Biochemist: The target is a DUF4926 domain-containing protein from Flavobacteriaceae: MFKLYDVVKSKKEISEDIPIDTTGTVVMVYDEFTPIAYEVEFVNNEMETINVVTVEEEDIRSDSSDL

The starting antibody Fv, numbered sequentially along each chain, is: VH: QVQLVQSGAEVKKPGSSVKVSCKASGGTDRPPVFGWVRQAPGQGLEWVGSVLVLRGRANYARKFQGRVTITADKSSNIAYMELTSLRFEDTAVYYCARDQPTVTLTAGKQIIVYEEVWGQGTTVTVSS VL: QSALTQPPSASGSPGQSVTISCTGTYNDDVKFDSLSWYQQHAGKVPKLMIFEVSKRPSGVPDRFSGSKSGNTASLTVSGLQAEDEADYYCSSSTDSGSERVFGGGTKLTVL

This is the structural model for those sequences.
């Protein structure tokens, strides 16, 4: 389960602009759904916003930094 | 600015069905979630259900399970709520709502701006 | 019976602070981290004032603040103004139903 502002990576291609292992930030949690759904702001390698997209828990993984 | 425009008022007999529409317009992005909330005369707010637009997946309050269907048309940005087997107690104003975070530039920095938009409401009256 | 309990009324004078509570009716059922507060003036559509316990949407003045402690969330309205007279609802999700619920509402009167 992810929380608001968690840093995540896509586990698959979300769209042609958002391939596998793209970094994103959780910007909304929709916990009235099962599985829980999220809005994620995905960014490119220049840290520019690609898009804000709806994903489910299985579409993303944690990218927590060690510190 | 996104606006939600709902279909007009309905007068229905007990045992019939009603289908309310909610069209999103004025924005550049498809709405990710539509929620439906009702309010009976003189009463509080009551969640009916929500739908994930791109997945077509809905969830409903337990009291409505089996009588309500919430859908969305991705291509037209219209959400629907259909309530069947109407009872006098279903008389209410039915609202659709949408929340969408947006990213904007302020002083050259990206910030996330949260916004929630409600439709004007649709009055459904169940009367014999 | 809602999973969220609010006092039916609250009141204050202009310039004062008022706090409205929202308490889980059943222990450990409400997901307080997703709790929101709504304002509704008579005859108007509801407006989101607070989401995720303490966050304000764009355009909501900072005299509206939210917090939580244990099984209770609170909305505080500081610098009370006549226009704050409205009904206030808390809303969150429950574990038992996987559904959103609203509290019964609190009528705030500005004296």
């Amino acid at each position: 389960m992810f929380k608001l502002y968690d840093v995540v990576k896509s586990k698959k291609e979300i769209s042609e602009d958002i391939p596998i292992d793209t970094t994103g930030t959780v910007v909304m949690v929709y916990d009235e759904f099962t599985p829980i759904a999220y809005e994620v702001e995905f960014v490119n390698n220049e840290m520019e916003t690609i898009n804000v997209v709806t994903v489910e828990e299985e579409d993303i993984r944690s990218d927590s930094s060690d510190l | 600015q996104v606006q939600l425009v709902q279909s007009g008022a309905e007068v229905k007999k007990p045992g019939s069905s009603v289908k309310v529409s909610c069209k999103a317009s004025g924005g550049t992005d498809r709405p990710p979630v539509f929620g439906w909330v009702r309010q009976a005369p003189g009463q509080g707010l009551e969640w009916v259900g929500s739908v994930l637009v791109l997945r077509g997946r809905a969830n409903y309050a337990r009291k409505f399970q089996g009588r309500v269907t919430i859908t969305a048309d991705k291509s037209s940005n219209i959400a629907y709520m259909e309530l069947t087997s109407l009872r006098f107690e279903d008389t209410a104003v039915y609202y659709c709502a949408r929340d969408q975070p947006t990213v904007t530039l302020t002083a050259g920095k990206q910030i996330i701006v949260y916004e929630e938009v409600w439709g004007q409401g649709t009055t459904v009256t169940v009367s014999s | 019976q809602s999973a969220l309990t609010q006092p039916p009324s609250a009141s204050g004078s202009p310039g004062q602070s008022v706090t409205i509570s929202c308490t889980g009716t059943y222990n450990d059922d409400v997901k307080f981290d997703s709790l929101s507060w709504y304002q509704q003036h008579a005859g108007k559509v509801p407006k989101l004032m607070i989401f995720e316990v303490s966050k304000r949407p764009s355009g909501v003045p900072d005299r509206f603040s939210g917090s939580k402690s244990g099984n209770t969330a609170s909305l505080t309205v500081s610098g009370l103004q006549a226009e704050d007279e409205a009904d206030y609802y808390c809303s969150s999700s429950t574990d038992s139903g996987s559904e959103r619920v609203f509290g019964g509402g609190t009528k705030l009167t500005v004296l």

Structural biologist: Every structure and outcome here is computed, so better and worse refer to predicted interfaces, with no affinity measured.

Biochemist: With VH L52K and D99T, is binding tightened or loosened?

Structural biologist: Loosened, by the prediction. In the baseline, CDR-H2 Leu52 rests against the target's Phe33 and Ala37, while CDR-H3 Asp99 only grazes its Met28 and Tyr30. The mutant cannot be placed reliably. A charge may suit that hydrophobic patch poorly, though either swap could be responsible.

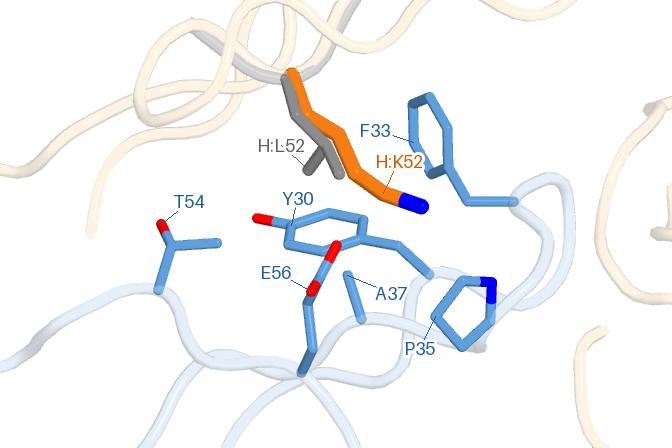
VH L52K overlaid on the baseline pose near Phe33 and Ala37, with the old side chain gray, the new orange and target residues blue. These views use one predicted model apiece and draw its polar contacts as dashes; the description keeps to bonds found in a majority of the models.

Biochemist: Briefly, what is the expected effect of VH N59F and P101F?

Structural biologist: They are expected to diminish binding. CDR-H2 Asn59 hydrogen-bonds to the target's Glu32 backbone and touches Phe33; CDR-H3 Pro101 sits against its Val27, Met28 and Glu39. Phenylalanine cannot make that side-chain bond and may crowd either site, but no dependable pose emerges to show it.

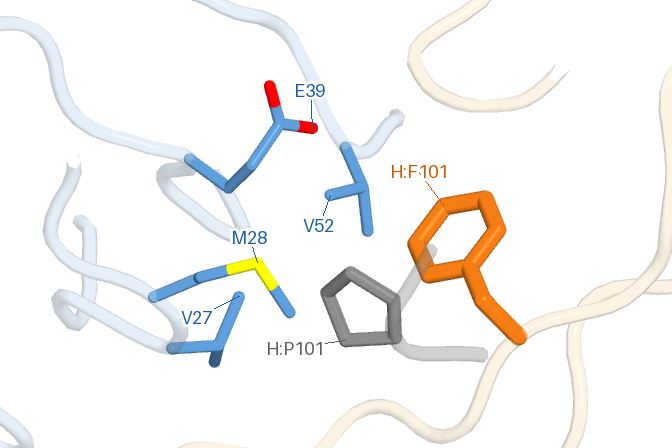
VH P101F with target Val27, Met28 and Glu39.

Biochemist: Do VH N59D and VL S34V weaken or strengthen binding?

Structural biologist: They weaken predicted binding, leaving the pose uncertain. Aspartate lacks Asn59's hydrogen-bond donor and brings negative charge near the target's Glu32. Valine removes the hydroxyl that CDR-L1 Ser34 offers its Asp31. Both plausibly suit this acidic loop poorly.

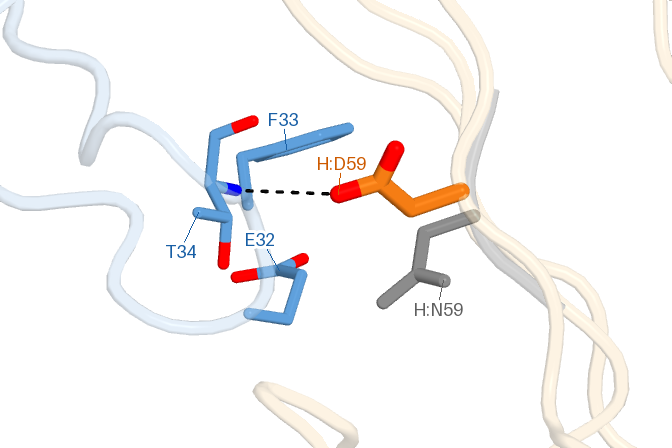
VH N59D with target Glu32, Phe33 and Thr34.

Biochemist: Is it true that VH S50F and VL S93K leave binding unaffected?

Structural biologist: No, predicted binding drops. CDR-H2 Ser50 hydrogen-bonds to the target's Glu32 and touches Phe33, and CDR-L3 Ser93 bonds to its Asp31. Lysine looks complementary to those acids, but the two larger side chains may not fit together. There is no trustworthy pose to check.

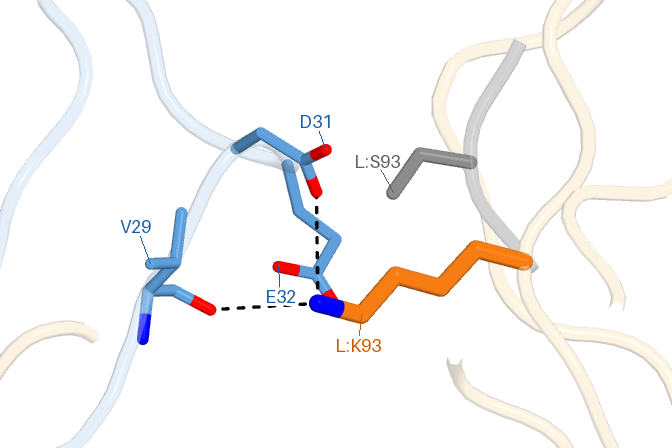
VL S93K with target Asp31 and Glu32.

Biochemist: What are VH S50I and VL S93A likely to do to binding?

Structural biologist: Likely diminish it, with the model again unable to settle on a pose. Both hydroxyls facing the target's Asp31 and Glu32 disappear. Alanine is small, so bulk at VL 93 cannot explain this one; crowding at VH 50 remains a possibility.

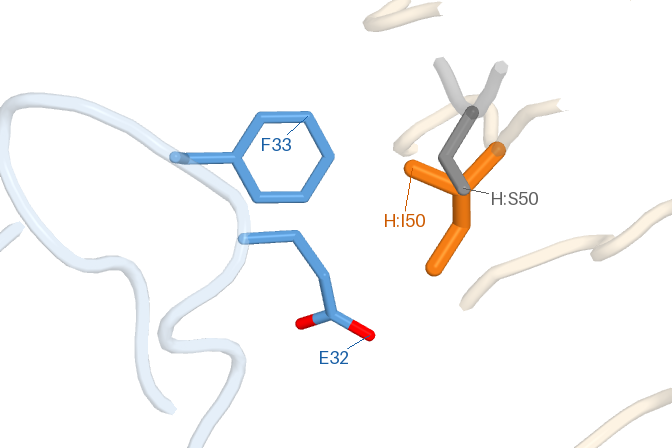
VH S50I with target Glu32 and Phe33.

Biochemist: How would you characterise the impact of VH R57S and I112V on the bound state?

Structural biologist: The modelled bound state is essentially unaltered, and the baseline stays. CDR-H2 Arg57 pairs with the target's Glu56, bonds to its Thr34 backbone and touches Pro35; serine merely brushes Phe33. In CDR-H3, valine loses Ile112's contact with target Val27. Other contacts fade too, including VH Ser50's bond to Glu32. A new salt bridge from VH Arg55 to target Glu58 may partly compensate.

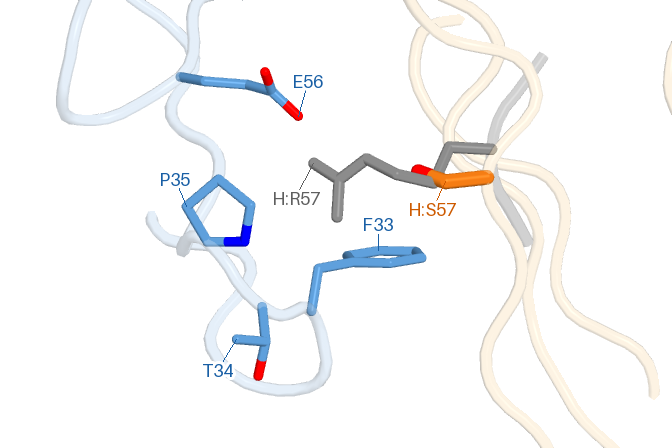
VH R57S with target Phe33, Thr34, Pro35 and Glu56.

Biochemist: With VH V103I and Q110K, is binding tightened or loosened?

Structural biologist: Tightened, in the model, and both CDR-H3 swaps enter the baseline. Val103 touches the target's Glu41, whereas isoleucine reaches its Val52. Lys110 keeps glutamine's hydrogen bond to target Thr49, adding a salt bridge to Glu41 and a bond to the Met47 backbone. VH Tyr114 also gains a bond to the target's Val27 backbone. Charge pairing and better hydrophobic packing could both contribute.

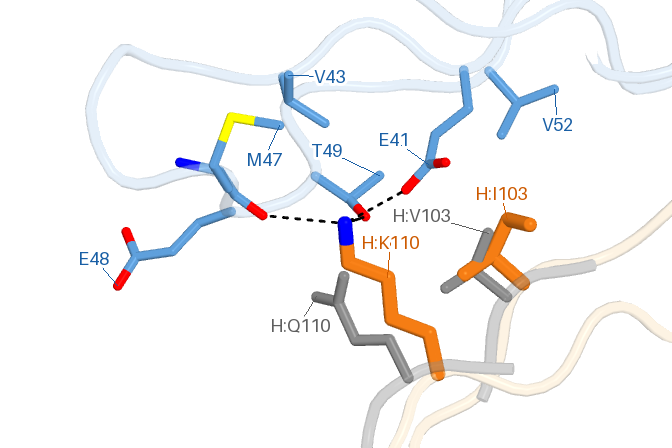
VH Q110K and V103I with target Glu41, Met47, Thr49 and Val52.

Biochemist: In short, what is the expected effect of VH P32G and R55K?

Structural biologist: They are expected to enhance binding, so both carry forward. CDR-H1 Pro32 lies against the target's Glu39 and Thr54, which glycine hardly reaches. In CDR-H2, Lys55 keeps arginine's salt bridge to target Glu56, loses the one to Asp59, and remains near the like-charged Lys12. These contacts don't explain the gain; perhaps glycine lets the loop relax.

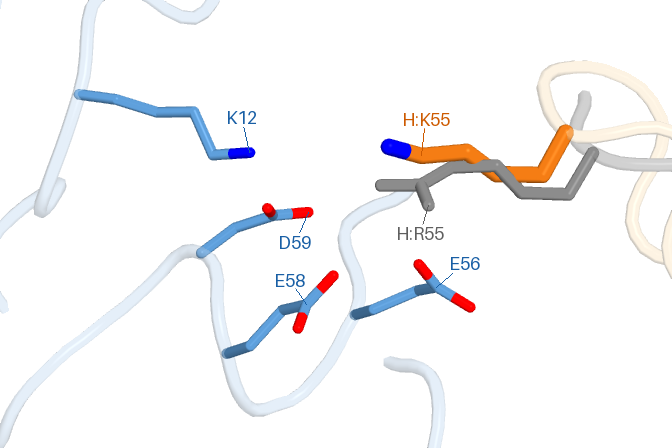
VH R55K with target Lys12, Glu56 and Asp59.

Biochemist: Do VH G32N and K55Y weaken or strengthen binding?

Structural biologist: They weaken it, according to the prediction. Asn32, like glycine, only skims the target's Glu39 and Thr54. Tyr55 lies along its Val55, Glu56 and Asp59, bonding to Asp59 and the Glu56 backbone, but gives up the salt bridge. VH Ser50 also lets go of target Glu32. The extra contacts may not repay the lost charge.

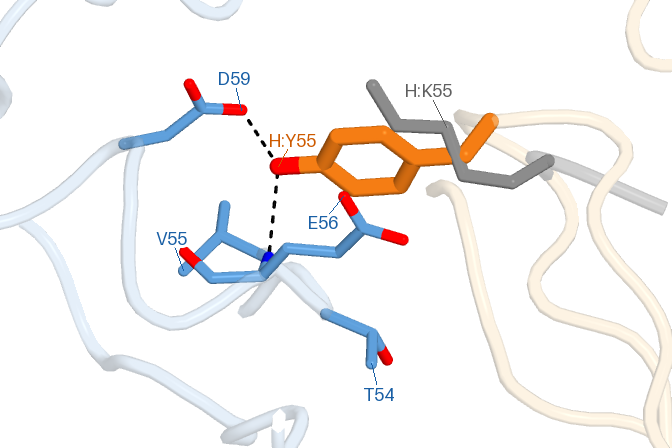
VH K55Y with target Val55, Glu56 and Asp59.

Biochemist: Is it true that VL S34T and S98N leave binding unaffected?

Structural biologist: No, computed binding falls. Thr34 keeps serine's hydrogen bond to the target's Asp31 and adds packing there. In CDR-L3, Asn98 keeps serine's bond to the target's Thr34. These look like conservative swaps, and the contacts don't account for the decline.

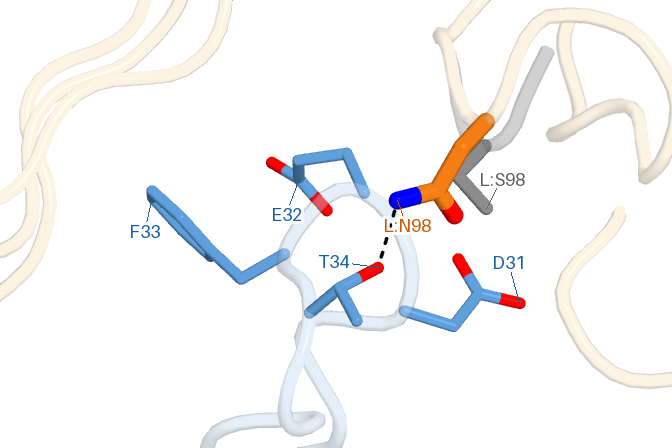
VL S98N with target Asp31, Glu32, Phe33 and Thr34.

Biochemist: What are VH P31N and VL S93L likely to do to binding?

Structural biologist: Likely enhance it, the model says, and both join the baseline. In CDR-H1, the backbone hydrogen bond to the target's Thr54 passes from Pro31 to Gly32, with Asn31 scarcely involved. CDR-H2 Leu54 gains packing against target Thr54 and Val55. VL Leu93 trades serine's bond to target Asp31 for packing against Glu32, which VH Trp47 and Ser50 release. The interface seems to resettle, so those serine hydrogen bonds are apparently dispensable here.

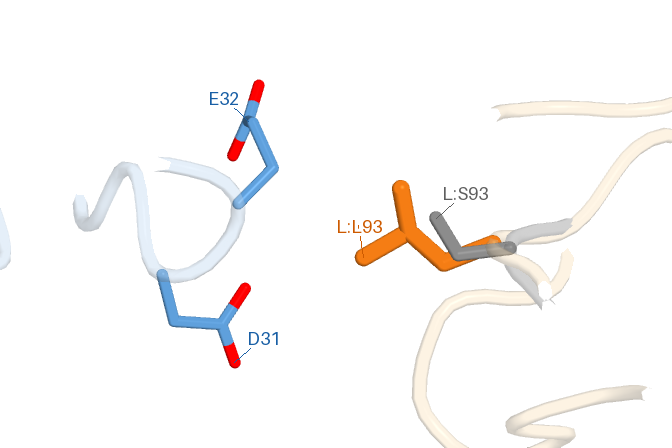
VL S93L with target Asp31 and Glu32, the old binder overlaid on the new pose.

Biochemist: How would you characterise the impact of VH P101V and VL S98L on the bound state?

Structural biologist: The modelled bound state is destabilised. Pro101 now touches the target's Val27 and Glu39; valine keeps Val27 but exchanges Glu39 for Met28. VL Leu98 loses serine's faint contact with target Glu32. VH Ile103 also leaves target Val27, and VH Ile112 loses its packing on Leu4 and its backbone bond to Tyr5. That suggests CDR-H3 slips.

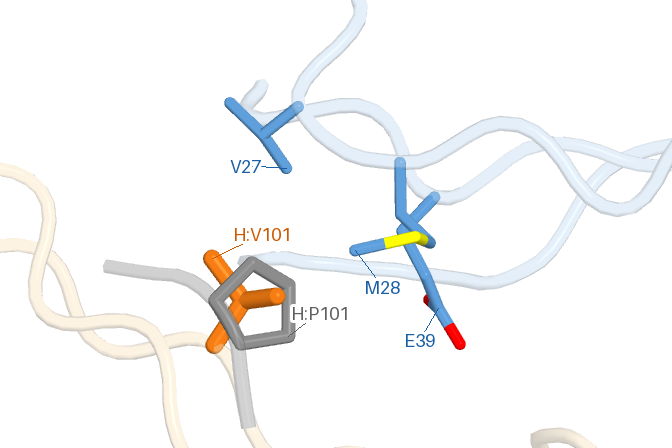
VH P101V with target Val27, Met28 and Glu39.

Biochemist: With VL K55E and S98L, is binding tightened or loosened?

Structural biologist: Greatly loosened, by the prediction. CDR-L2 Lys55 barely reaches the target's Leu4, while glutamate packs against and bonds to its Tyr5. Leu98 again finds no steady partner. VH Ile103 and Ile112 lose the same contacts as in the previous mutant, so Glu55 may compete for Tyr5, or the shared S98L may contribute. Added negative charge could also be unwelcome on this acidic target.

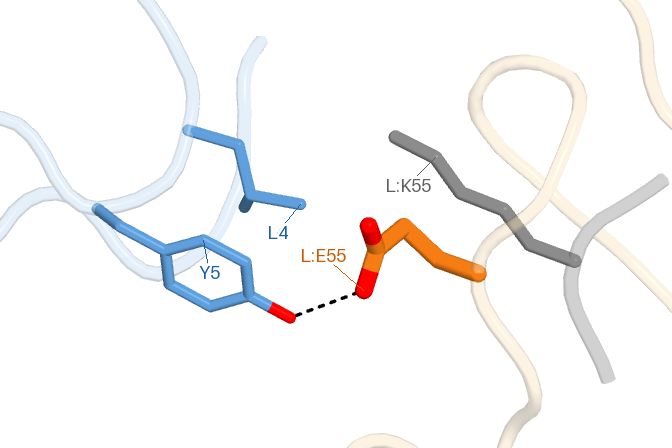
VL K55E with target Leu4 and Tyr5.

Biochemist: In brief, what is the expected effect of VH L52F and L54W?

Structural biologist: They are expected to diminish binding sharply. Leu52 fits against the target's Phe33 and Ala37, and Leu54 against its Thr54, Val55 and Glu56. The mutant has no convincing pose. Both replacements are hydrophobic, so I suspect their size and shape.

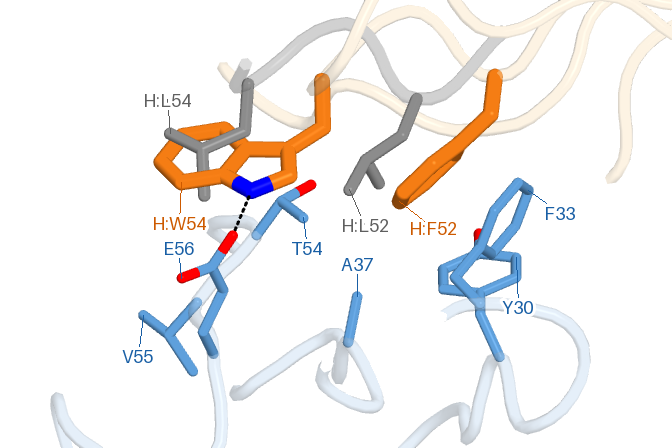
VH L52F and L54W with target Phe33, Ala37, Thr54, Val55 and Glu56.

Biochemist: Do VH P101T and Y114S weaken or strengthen binding?

Structural biologist: They weaken predicted binding greatly. Thr101 keeps proline's contact with the target's Val27 but loses Glu39. Tyr114 covers its Met28, which serine can only graze. VH Ile103 and Ile112 again lose their hold on target Val27, Leu4 and Tyr5. Removing both rings probably costs CDR-H3 packing and shape.

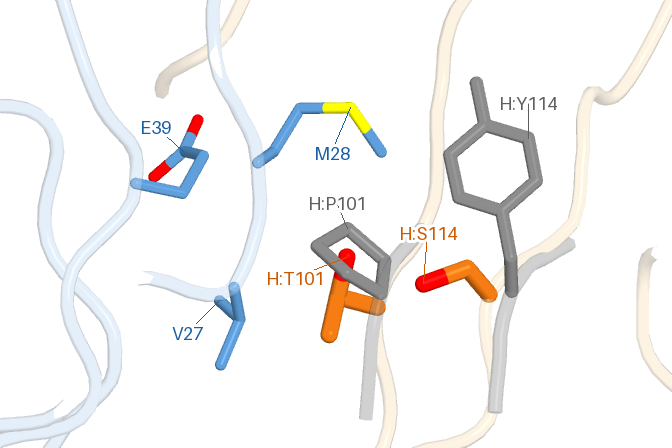
VH P101T and Y114S with target Val27, Met28 and Glu39.

Biochemist: Is it true that VH R57V and P101S leave binding unaffected?

Structural biologist: No, predicted binding drops steeply. Val57 keeps arginine's contact with the target's Phe33 but loses the Glu56 salt bridge. Ser101 still touches target Val27 and bonds to its backbone, but leaves Glu39. Replacing Arg57 is tolerated in an earlier mutant, so suspicion leans toward the missing proline, though the baselines differ.

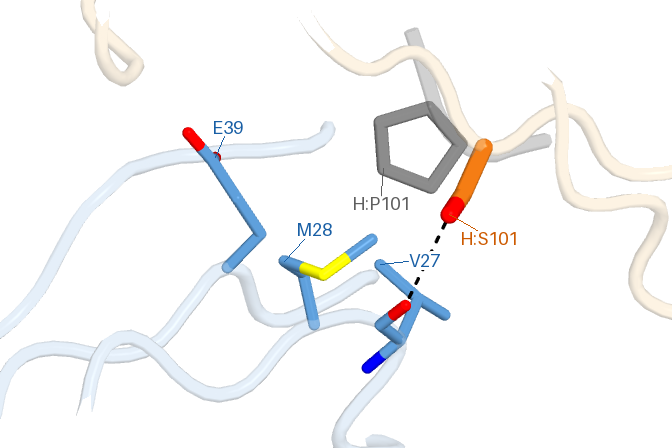
VH P101S with target Val27, Met28 and Glu39.

Biochemist: Which design is best overall?

Structural biologist: The one carrying VH P31N, P32G, R55K, V103I and Q110K with VL S93L. Its predicted binding is far better than the start's, with moderate confidence in the interface.

Its sequence is: VH: QVQLVQSGAEVKKPGSSVKVSCKASGGTDRNGVFGWVRQAPGQGLEWVGSVLVLKGRANYARKFQGRVTITADKSSNIAYMELTSLRFEDTAVYYCARDQPTITLTAGKKIIVYEEVWGQGTTVTVSS VL: QSALTQPPSASGSPGQSVTISCTGTYNDDVKFDSLSWYQQHAGKVPKLMIFEVSKRPSGVPDRFSGSKSGNTASLTVSGLQAEDEADYYCSSLTDSGSERVFGGGTKLTVL

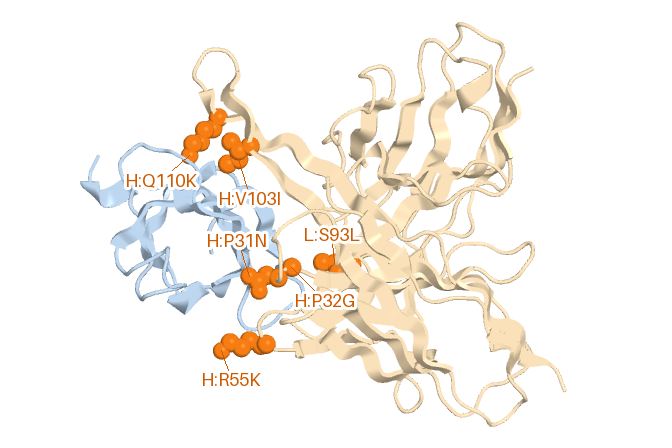
The final complex, with the target pale blue, the binder pale orange and side chains that differ from the start as orange spheres.

Biochemist: What does this target want from a binder?

Structural biologist: The predictions favor a VH-led interface, although paired swaps leave individual contributions uncertain. In CDR-H3, they favor Pro101, Ile103, Ile112 and Tyr114 over the target's hydrophobic Leu4, Tyr5, Val27 and Met28, with Lys110 pairing with its Glu41.

Around the target's Phe33, they favor VH Val33 and Leu52 for packing, with Asn59 bonding to the Glu32 backbone and VL Leu93 resting against that glutamate. Near the target's Thr54 to Glu56, they favor flexible VH Gly32, leucine at VH 54 and positive charge from VH Lys55 and Arg57, the arginine seeming less essential.

They disfavor replacing VH Pro101, shrinking VH Tyr114, putting bulky aromatics at VH 50, 52 or 54, and adding acids at VH 59 or VL 55. A new hydrogen bond is no guarantee of better predicted binding, particularly when existing packing or a salt bridge is lost with it.